Editing a nanobody against a bacterial plasmid stabilization system protein

The target, a plasmid stabilization system protein from bacteria: MRDYIFLRQAERYLRKMQPNDQVRIFNALDSLIADASTLDIKSLKGRSDFRLRVGKYRILFREDRENQVYVITSIGSRGDVYK

The starting nanobody, numbered sequentially rather than by an antibody scheme: QVQLVESGGGLVQPGGSLRLSCVASGFTFSSDEMFWMGWFRQAPGKEREGLSRILIGDTTYTSYSDSVKGRFTISRDNAKNTVYLQMNSLKPEDTAVYYCARSVYDRSSQRLYYYWGQGTQVTVSS

All structures and binding outcomes here were computed, not measured.

Step 1. With Trp36→Tyr/Arg53→Ile/Arg111→Ser, the nanobody was predicted to bind much more weakly. Its Trp36 and Arg53 had rested against target Tyr4, with Arg53 also forming salt bridges to target Asp3 and Asp30, while Arg111 had only grazed target Asn67. The variant could not be placed reliably, so the loss of charge pairing was only a plausible cause. The starting design remained the template, the best design so far and the basis for the next edits.

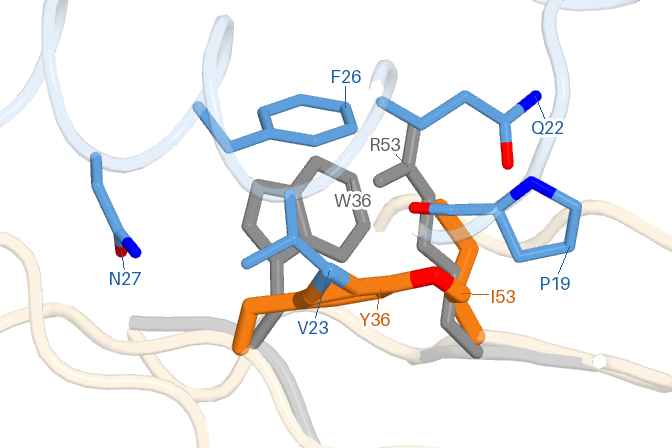
Arg53→Ile/Trp36→Tyr, with the old binder laid onto the new pose, old side chains gray, new ones orange, and target residues including Gln22, Phe26 and Asn27 blue. Here and below, any dashes link polar atoms that lie close in one sampled model; the text goes by what most predictions agree on, which may be fewer bonds.

Step 2. Ser31→Tyr/Arg107→Tyr left predicted binding about the same. In CDR1, position 31 kept its backbone hydrogen bond to target Arg15. In CDR3, Tyr107 lay against target Leu7, as the arginine had, and added a hydrogen bond to the backbone of target Phe6. The extra bond brought no evident benefit, and neither edit was kept.

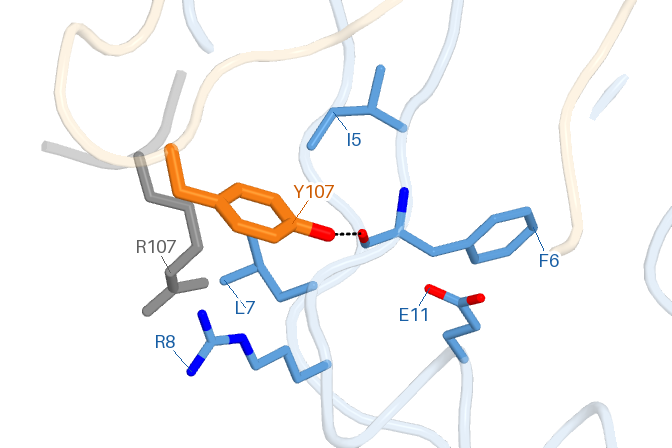
Arg107→Tyr beside target Phe6, Leu7 and Arg8.

Step 3. Met34→Trp/Arg53→Phe/Arg107→Phe was expected to give a far weaker binder. In the template, Met34 sat against target Glu11, Leu14 and Arg15, Arg53 paired with the two target aspartates, and Arg107 touched target Leu7. No trustworthy arrangement emerged for the variant. Crowding by tryptophan or the missing charge at 53 could have been responsible, and the template stood.

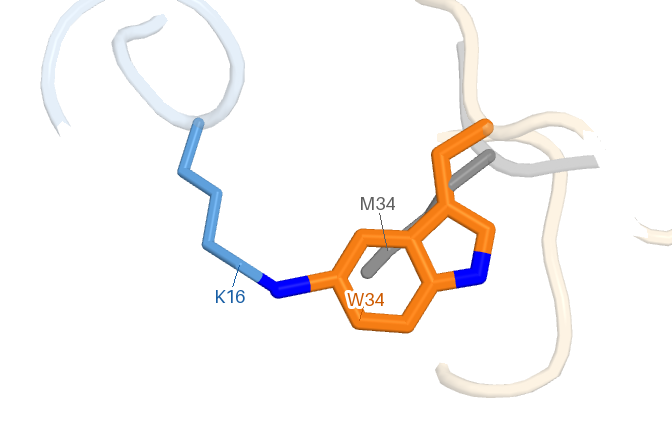
Met34→Trp near target Lys16, with the old binder laid onto the new pose.

Step 4. The Glu33→Lys/Arg53→Leu variant was predicted to bind much more weakly and was dropped. Binder Glu33 had only brushed target Glu11 and Arg15, whereas Arg53 had made salt bridges that leucine cannot form. The new contacts were again uncertain. Each hydrophobic replacement of Arg53 so far had coincided with an unreliable pose, suggesting that the arginine anchored the interface, though it had never changed alone.

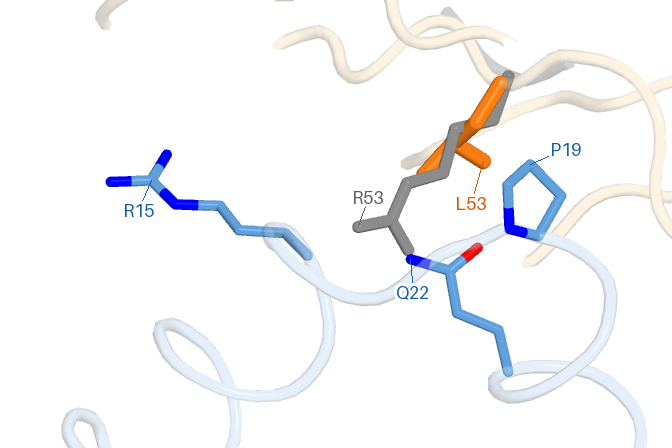
Arg53→Leu near target Arg15, Pro19 and Gln22, with the old binder laid onto the new pose.

Step 5. After Asp58→Glu/Arg107→Phe, the design was predicted to bind more tightly and became the template. In CDR2, Asp58 had skimmed target Arg15, while Glu58 made no lasting contact. Phe107 took over the arginine's contact with target Leu7, and binder Leu112 lost touch with target Val69. A nonpolar ring plausibly suited the leucine better than a charged side chain, but the two edits' effects could not be separated.

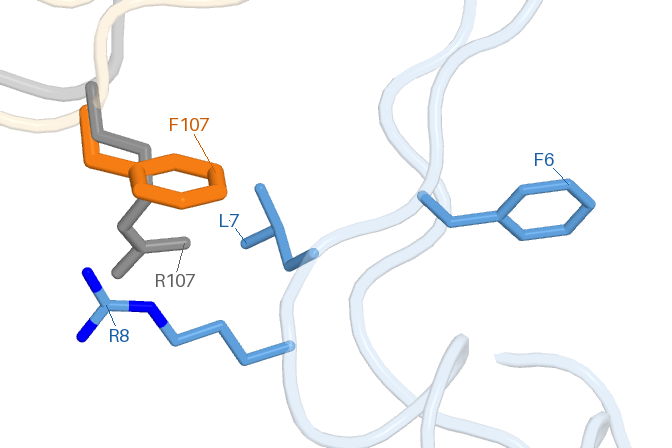
Arg107→Phe beside target Phe6, Leu7 and Arg8.

Step 6. Ser31→Glu/Thr59→Ile was expected to make a stronger binder, and both edits were carried forward. Binder Thr59 had hydrogen-bonded to target Gln22; Ile59 instead nestled against Leu14, Gln22 and Phe26 on the target's helices. Binder position 31 went from no stable contact to a glancing one with target Arg15, and Met34 exchanged target Arg15 for Phe6. Covering hydrophobic surface may have outweighed the lost hydrogen bond, although Glu31 could also have helped.

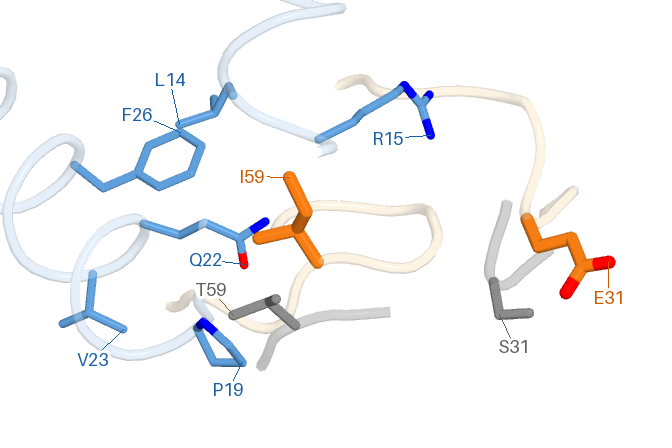
Thr59→Ile/Ser31→Glu with target Leu14, Arg15, Gln22 and Phe26.

Step 7. With Ile59→Met/Phe107→Trp, the nanobody was predicted to bind more weakly, so the template was retained. Met59 kept the isoleucine's partners and also reached target Arg15. Trp107 stayed on target Leu7 but traded Ile5 for Phe6, and binder Met34 lost target Leu14. The longer chain and larger ring may have fitted less snugly, but the contacts gave no clear explanation.

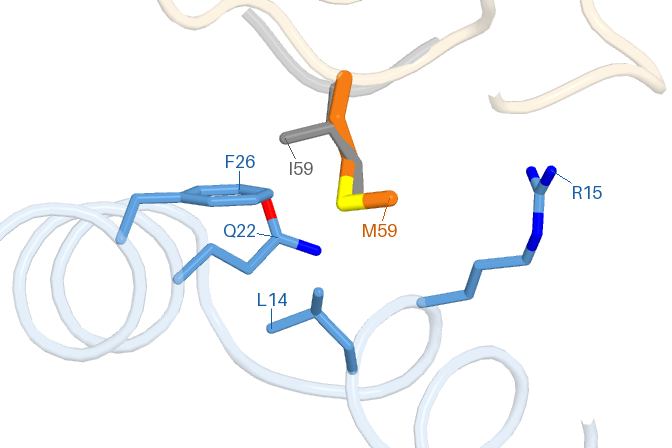
Ile59→Met among target Leu14, Arg15, Gln22 and Phe26.

Step 8. A much weaker binder was expected from Leu55→Met/Tyr105→Leu, and the pair was discarded. Binder position 55 still met target Phe26. Leu105 preserved the contact with target Ile5 but, lacking a hydroxyl, lost the tyrosine's hydrogen bond to Asp64. Nearby in CDR3, Gln110 switched its hydrogen bond from target Asn67 to Arg62, Leu112 shifted its packing from Asn67 to Ile5, and Arg111 settled against Asn67. Tyr105 may therefore have helped to position the loop.

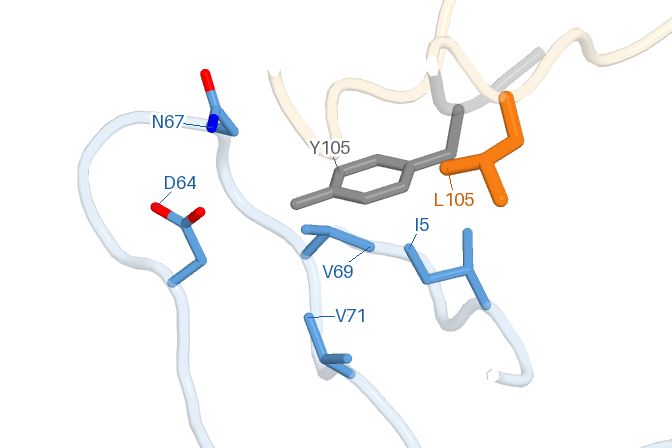
Tyr105→Leu with target Ile5, Asp64, Asn67 and Val69.

Step 9. Arg53→Met/Thr60→Leu/Ser103→Arg was predicted to bind far more weakly and was not adopted. Met53 gave up the arginine's contacts with target Asp3, Tyr4 and Asp30, and position 60 lost a faint touch on target Val23. Binder Arg103 formed a salt bridge with target Asp3, which serine had hardly reached, and a hydrogen bond to the Tyr4 backbone. A positive charge supplied from CDR3 apparently could not replace one spanning both aspartates.

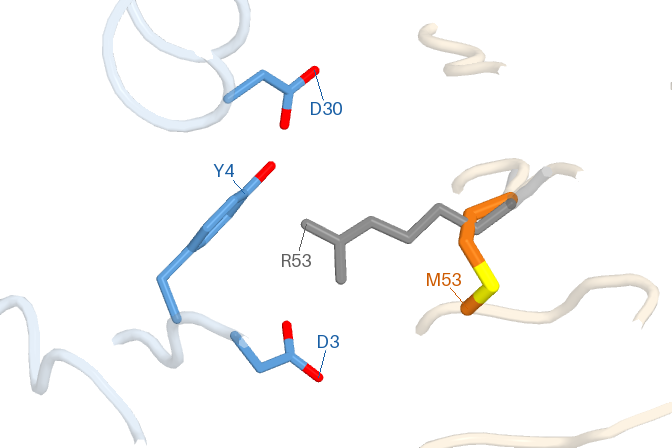
Arg53→Met with target Asp3, Tyr4 and Asp30.

Step 10. Predicted binding was essentially unchanged by Trp36→Phe/Phe107→Tyr, and the template stayed. The smaller ring at binder position 36 still lay against target Tyr4 and Phe26. Tyr107 kept target Leu7 but left Ile5 for Arg8, hydrogen-bonding to its backbone. Both positions seemed to tolerate these aromatic exchanges, unless opposing effects had cancelled.

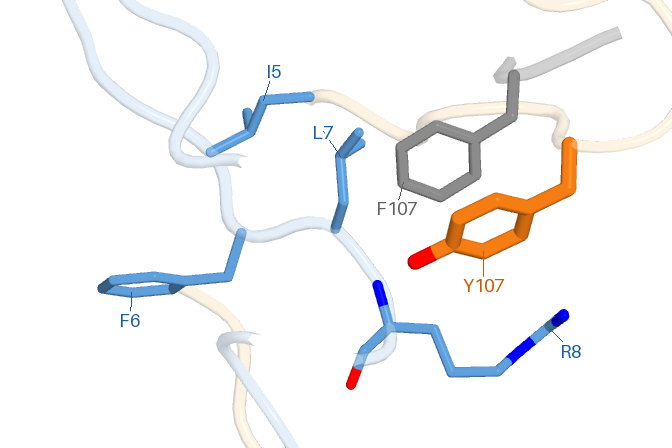
Phe107→Tyr beside target Ile5, Leu7 and Arg8.

Step 11. The Leu55→Asn/Ser103→Tyr/Tyr114→Asp design was expected to be a much weaker binder and was set aside. Polar Asn55 scarcely reached target Phe26, which leucine had covered, and Tyr103 remained marginal to target Asp3. Asp114 replaced a light touch on Asp3 with a salt bridge to target Arg2. Among other shifts, binder Glu33 lost its backbone bond to target Arg15, and Tyr61 its packing against target Asn27. Uncovering Phe26 was a plausible cost that the new contacts did not repay.

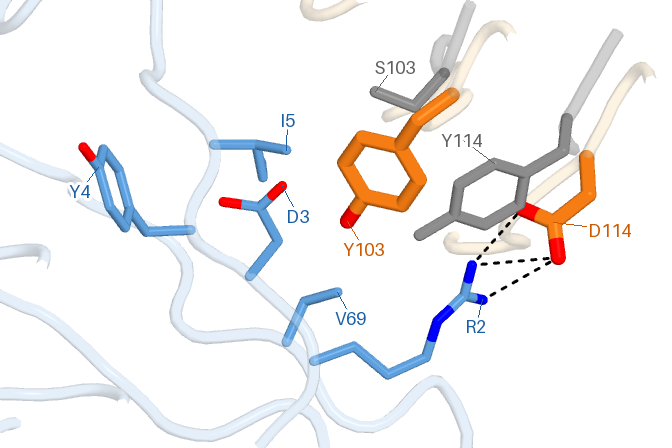
Ser103→Tyr/Tyr114→Asp near target Arg2, Asp3 and Tyr4.

Step 12. Met34→Ala/Phe107→Tyr gave a design predicted to bind much more weakly, leaving the template in place. Binder Met34 had lain against target Phe6, Glu11 and Leu14, and Phe107 against Ile5 and Leu7; the variant's placement was too uncertain to read. Because Tyr107 had been tolerated in step 10, suspicion fell on alanine, which was probably too short to fill the methionine's space.

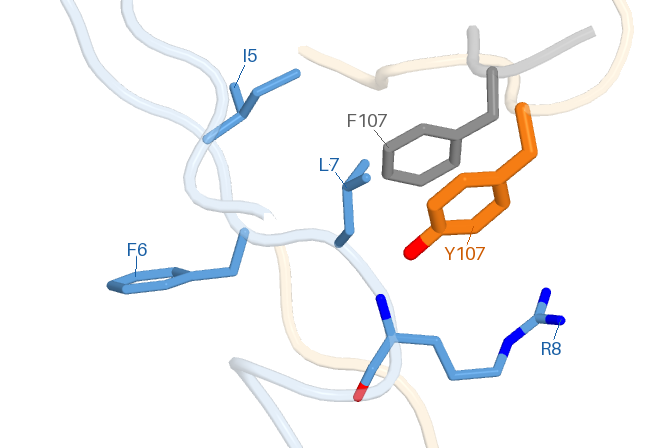
Phe107→Tyr with target Ile5, Phe6, Leu7 and Arg8.

Step 13. With Gly57→Ser/Gln110→Arg/Leu112→Phe, the nanobody was predicted to bind more tightly, and all three edits entered the template. Ser57 lightly touched target Arg15, where glycine had made no regular contact. Binder positions 110 and 112 kept their backbone hydrogen bonds to target Asn67. Phe112 extended the leucine's packing from Asn67 to target Asp3 and Val69, and binder Tyr105 also gained Val69. Broader coverage of the target's strands was a likely contributor, though no edit was isolated.

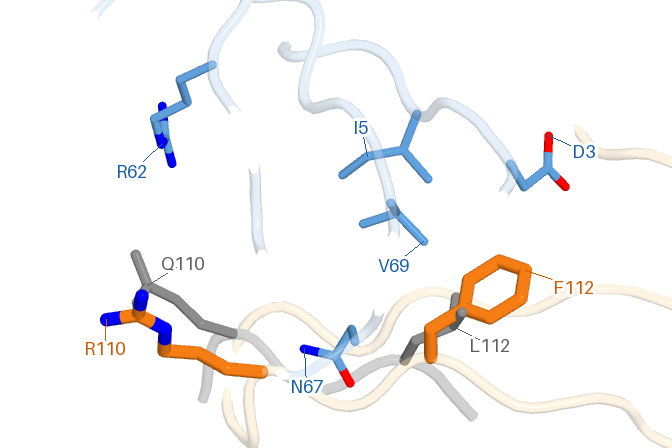
Leu112→Phe/Gln110→Arg with target Asp3, Asn67 and Val69.

Step 14. Arg53→Lys/Glu58→Arg was expected to yield a weaker binder and was not kept. Lys53 held on to target Tyr4 and Asp30 but lost Asp3, perhaps because one amino group cannot span as much as arginine's guanidinium. Binder Glu58 had by now formed a salt bridge with target Arg15, and Arg58 put a like charge there instead. Either edit could have hurt, despite a new hydrogen bond from binder Ser63 to target Asp30.

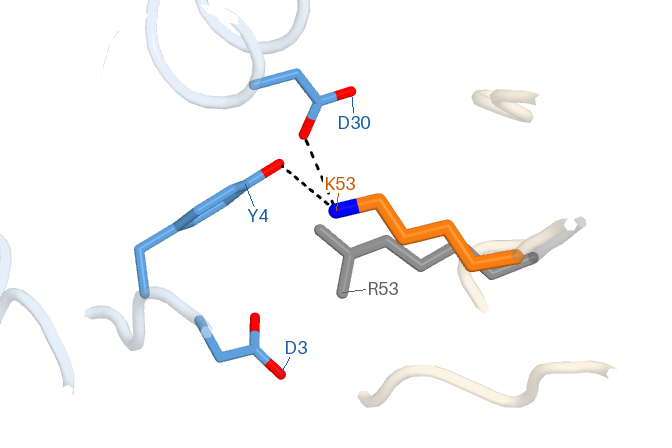
Arg53→Lys with target Asp3, Tyr4 and Asp30.

Step 15. The Glu33→Arg/Ile59→Thr/Phe112→Leu variant was predicted to bind far more weakly, so the template held. Arg33 lost the backbone bond to target Arg15 and brought its positive charge near target Arg8. Thr59 traded broad packing for a hydrogen bond to target Gln22, and Leu112 let go of target Asp3 and Val69. Binder Glu58 also lost its salt bridge. Repulsion and reduced packing probably acted together.

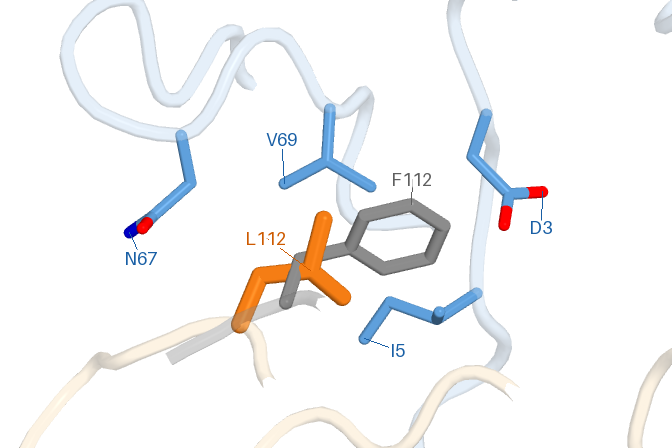
Phe112→Leu beside target Asp3, Asn67 and Val69.

Step 16. Glu31→Ser/Phe107→Arg, restoring two starting residues, was expected to produce a much weaker binder and was rejected. Ser31 lacked the backbone bond that Glu31 now made to target Arg15. Arg107 left target Ile5 and Leu7 for a salt bridge with Glu11 and a hydrogen bond to the Phe6 backbone. Binder Glu33, Arg53 and Tyr61 lost contacts too. The new polar bonds apparently did not make up for these losses.

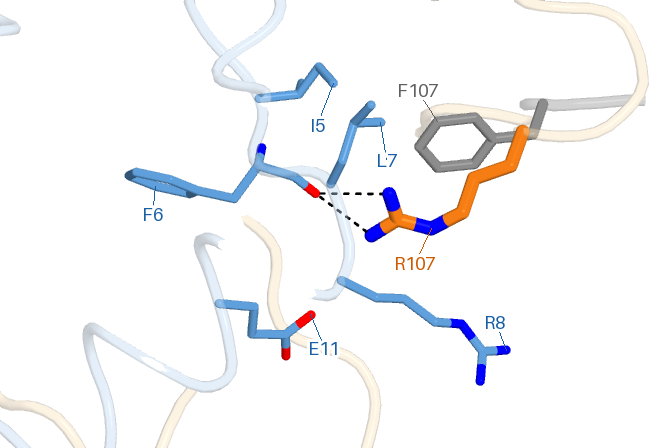
Phe107→Arg with target Ile5, Phe6, Leu7 and Glu11.

Step 17. After Trp36→Phe/Ile59→Val/Phe112→Leu, the design was predicted to bind more weakly, and the template was unchanged. Phe36 maintained the contacts with target Tyr4 and Phe26. The shorter Val59 retained target Gln22 but lost Leu14, Arg15 and Phe26, while Leu112 again held only target Asn67. Since Phe36 had been tolerated in step 10, the smaller side chains at 59 and 112 were the likelier causes.

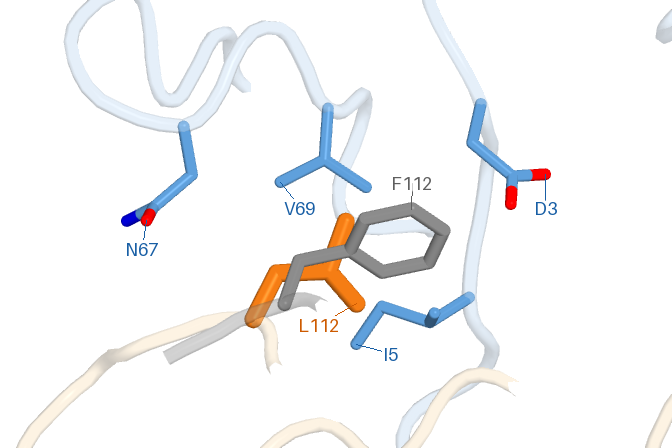
Phe112→Leu with target Asp3, Ile5, Asn67 and Val69.

The best design overall was the template from step 13, which carried Ser31→Glu/Gly57→Ser/Asp58→Glu/Thr59→Ile/Arg107→Phe/Gln110→Arg/Leu112→Phe. Its interface was modelled with confidence, and it was predicted to bind much more tightly than the starting nanobody.

Its sequence: QVQLVESGGGLVQPGGSLRLSCVASGFTFSEDEMFWMGWFRQAPGKEREGLSRILISEITYTSYSDSVKGRFTISRDNAKNTVYLQMNSLKPEDTAVYYCARSVYDFSSRRFYYYWGQGTQVTVSS

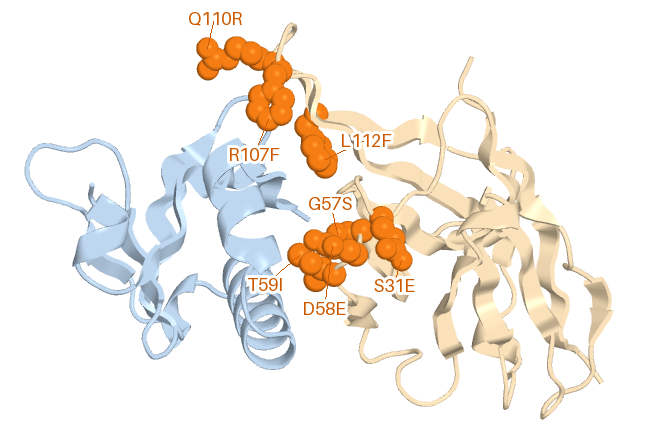
The whole final complex, with the target pale blue, the binder pale orange and side chains that differ from the start as orange spheres.

Because edits always came in groups, this target's preferences at single positions remained inferences. Most consistently, the predictions favored arginine at binder position 53, bridging target Asp3 and Asp30. Around target Phe26 they favored substantial hydrophobic side chains on the binder: Met34, Leu55, Ile59 and an aromatic ring at 36. Binder Tyr61, never edited, also lay there and hydrogen-bonded to target Asn27 and Asp30. Near target Arg15, the favored design was acidic, with glutamates at 31, 33 and 58. In CDR3, the predictions favored Tyr105 bonding to target Asp64, Phe107 over target Ile5 and Leu7 (tyrosine was tolerated), and Phe112 over target Asp3 and Val69, with backbone bonds from 110 and 112 to target Asn67.

The predictions disfavored designs that replaced binder Arg53 or Tyr105, put positive charge at 33 or 58, made 55 polar, or shrank 34, 59 or 112. Extra reach, as with Met59 and Trp107 together, did not help, and new salt bridges did not rescue designs that had given up hydrophobic packing.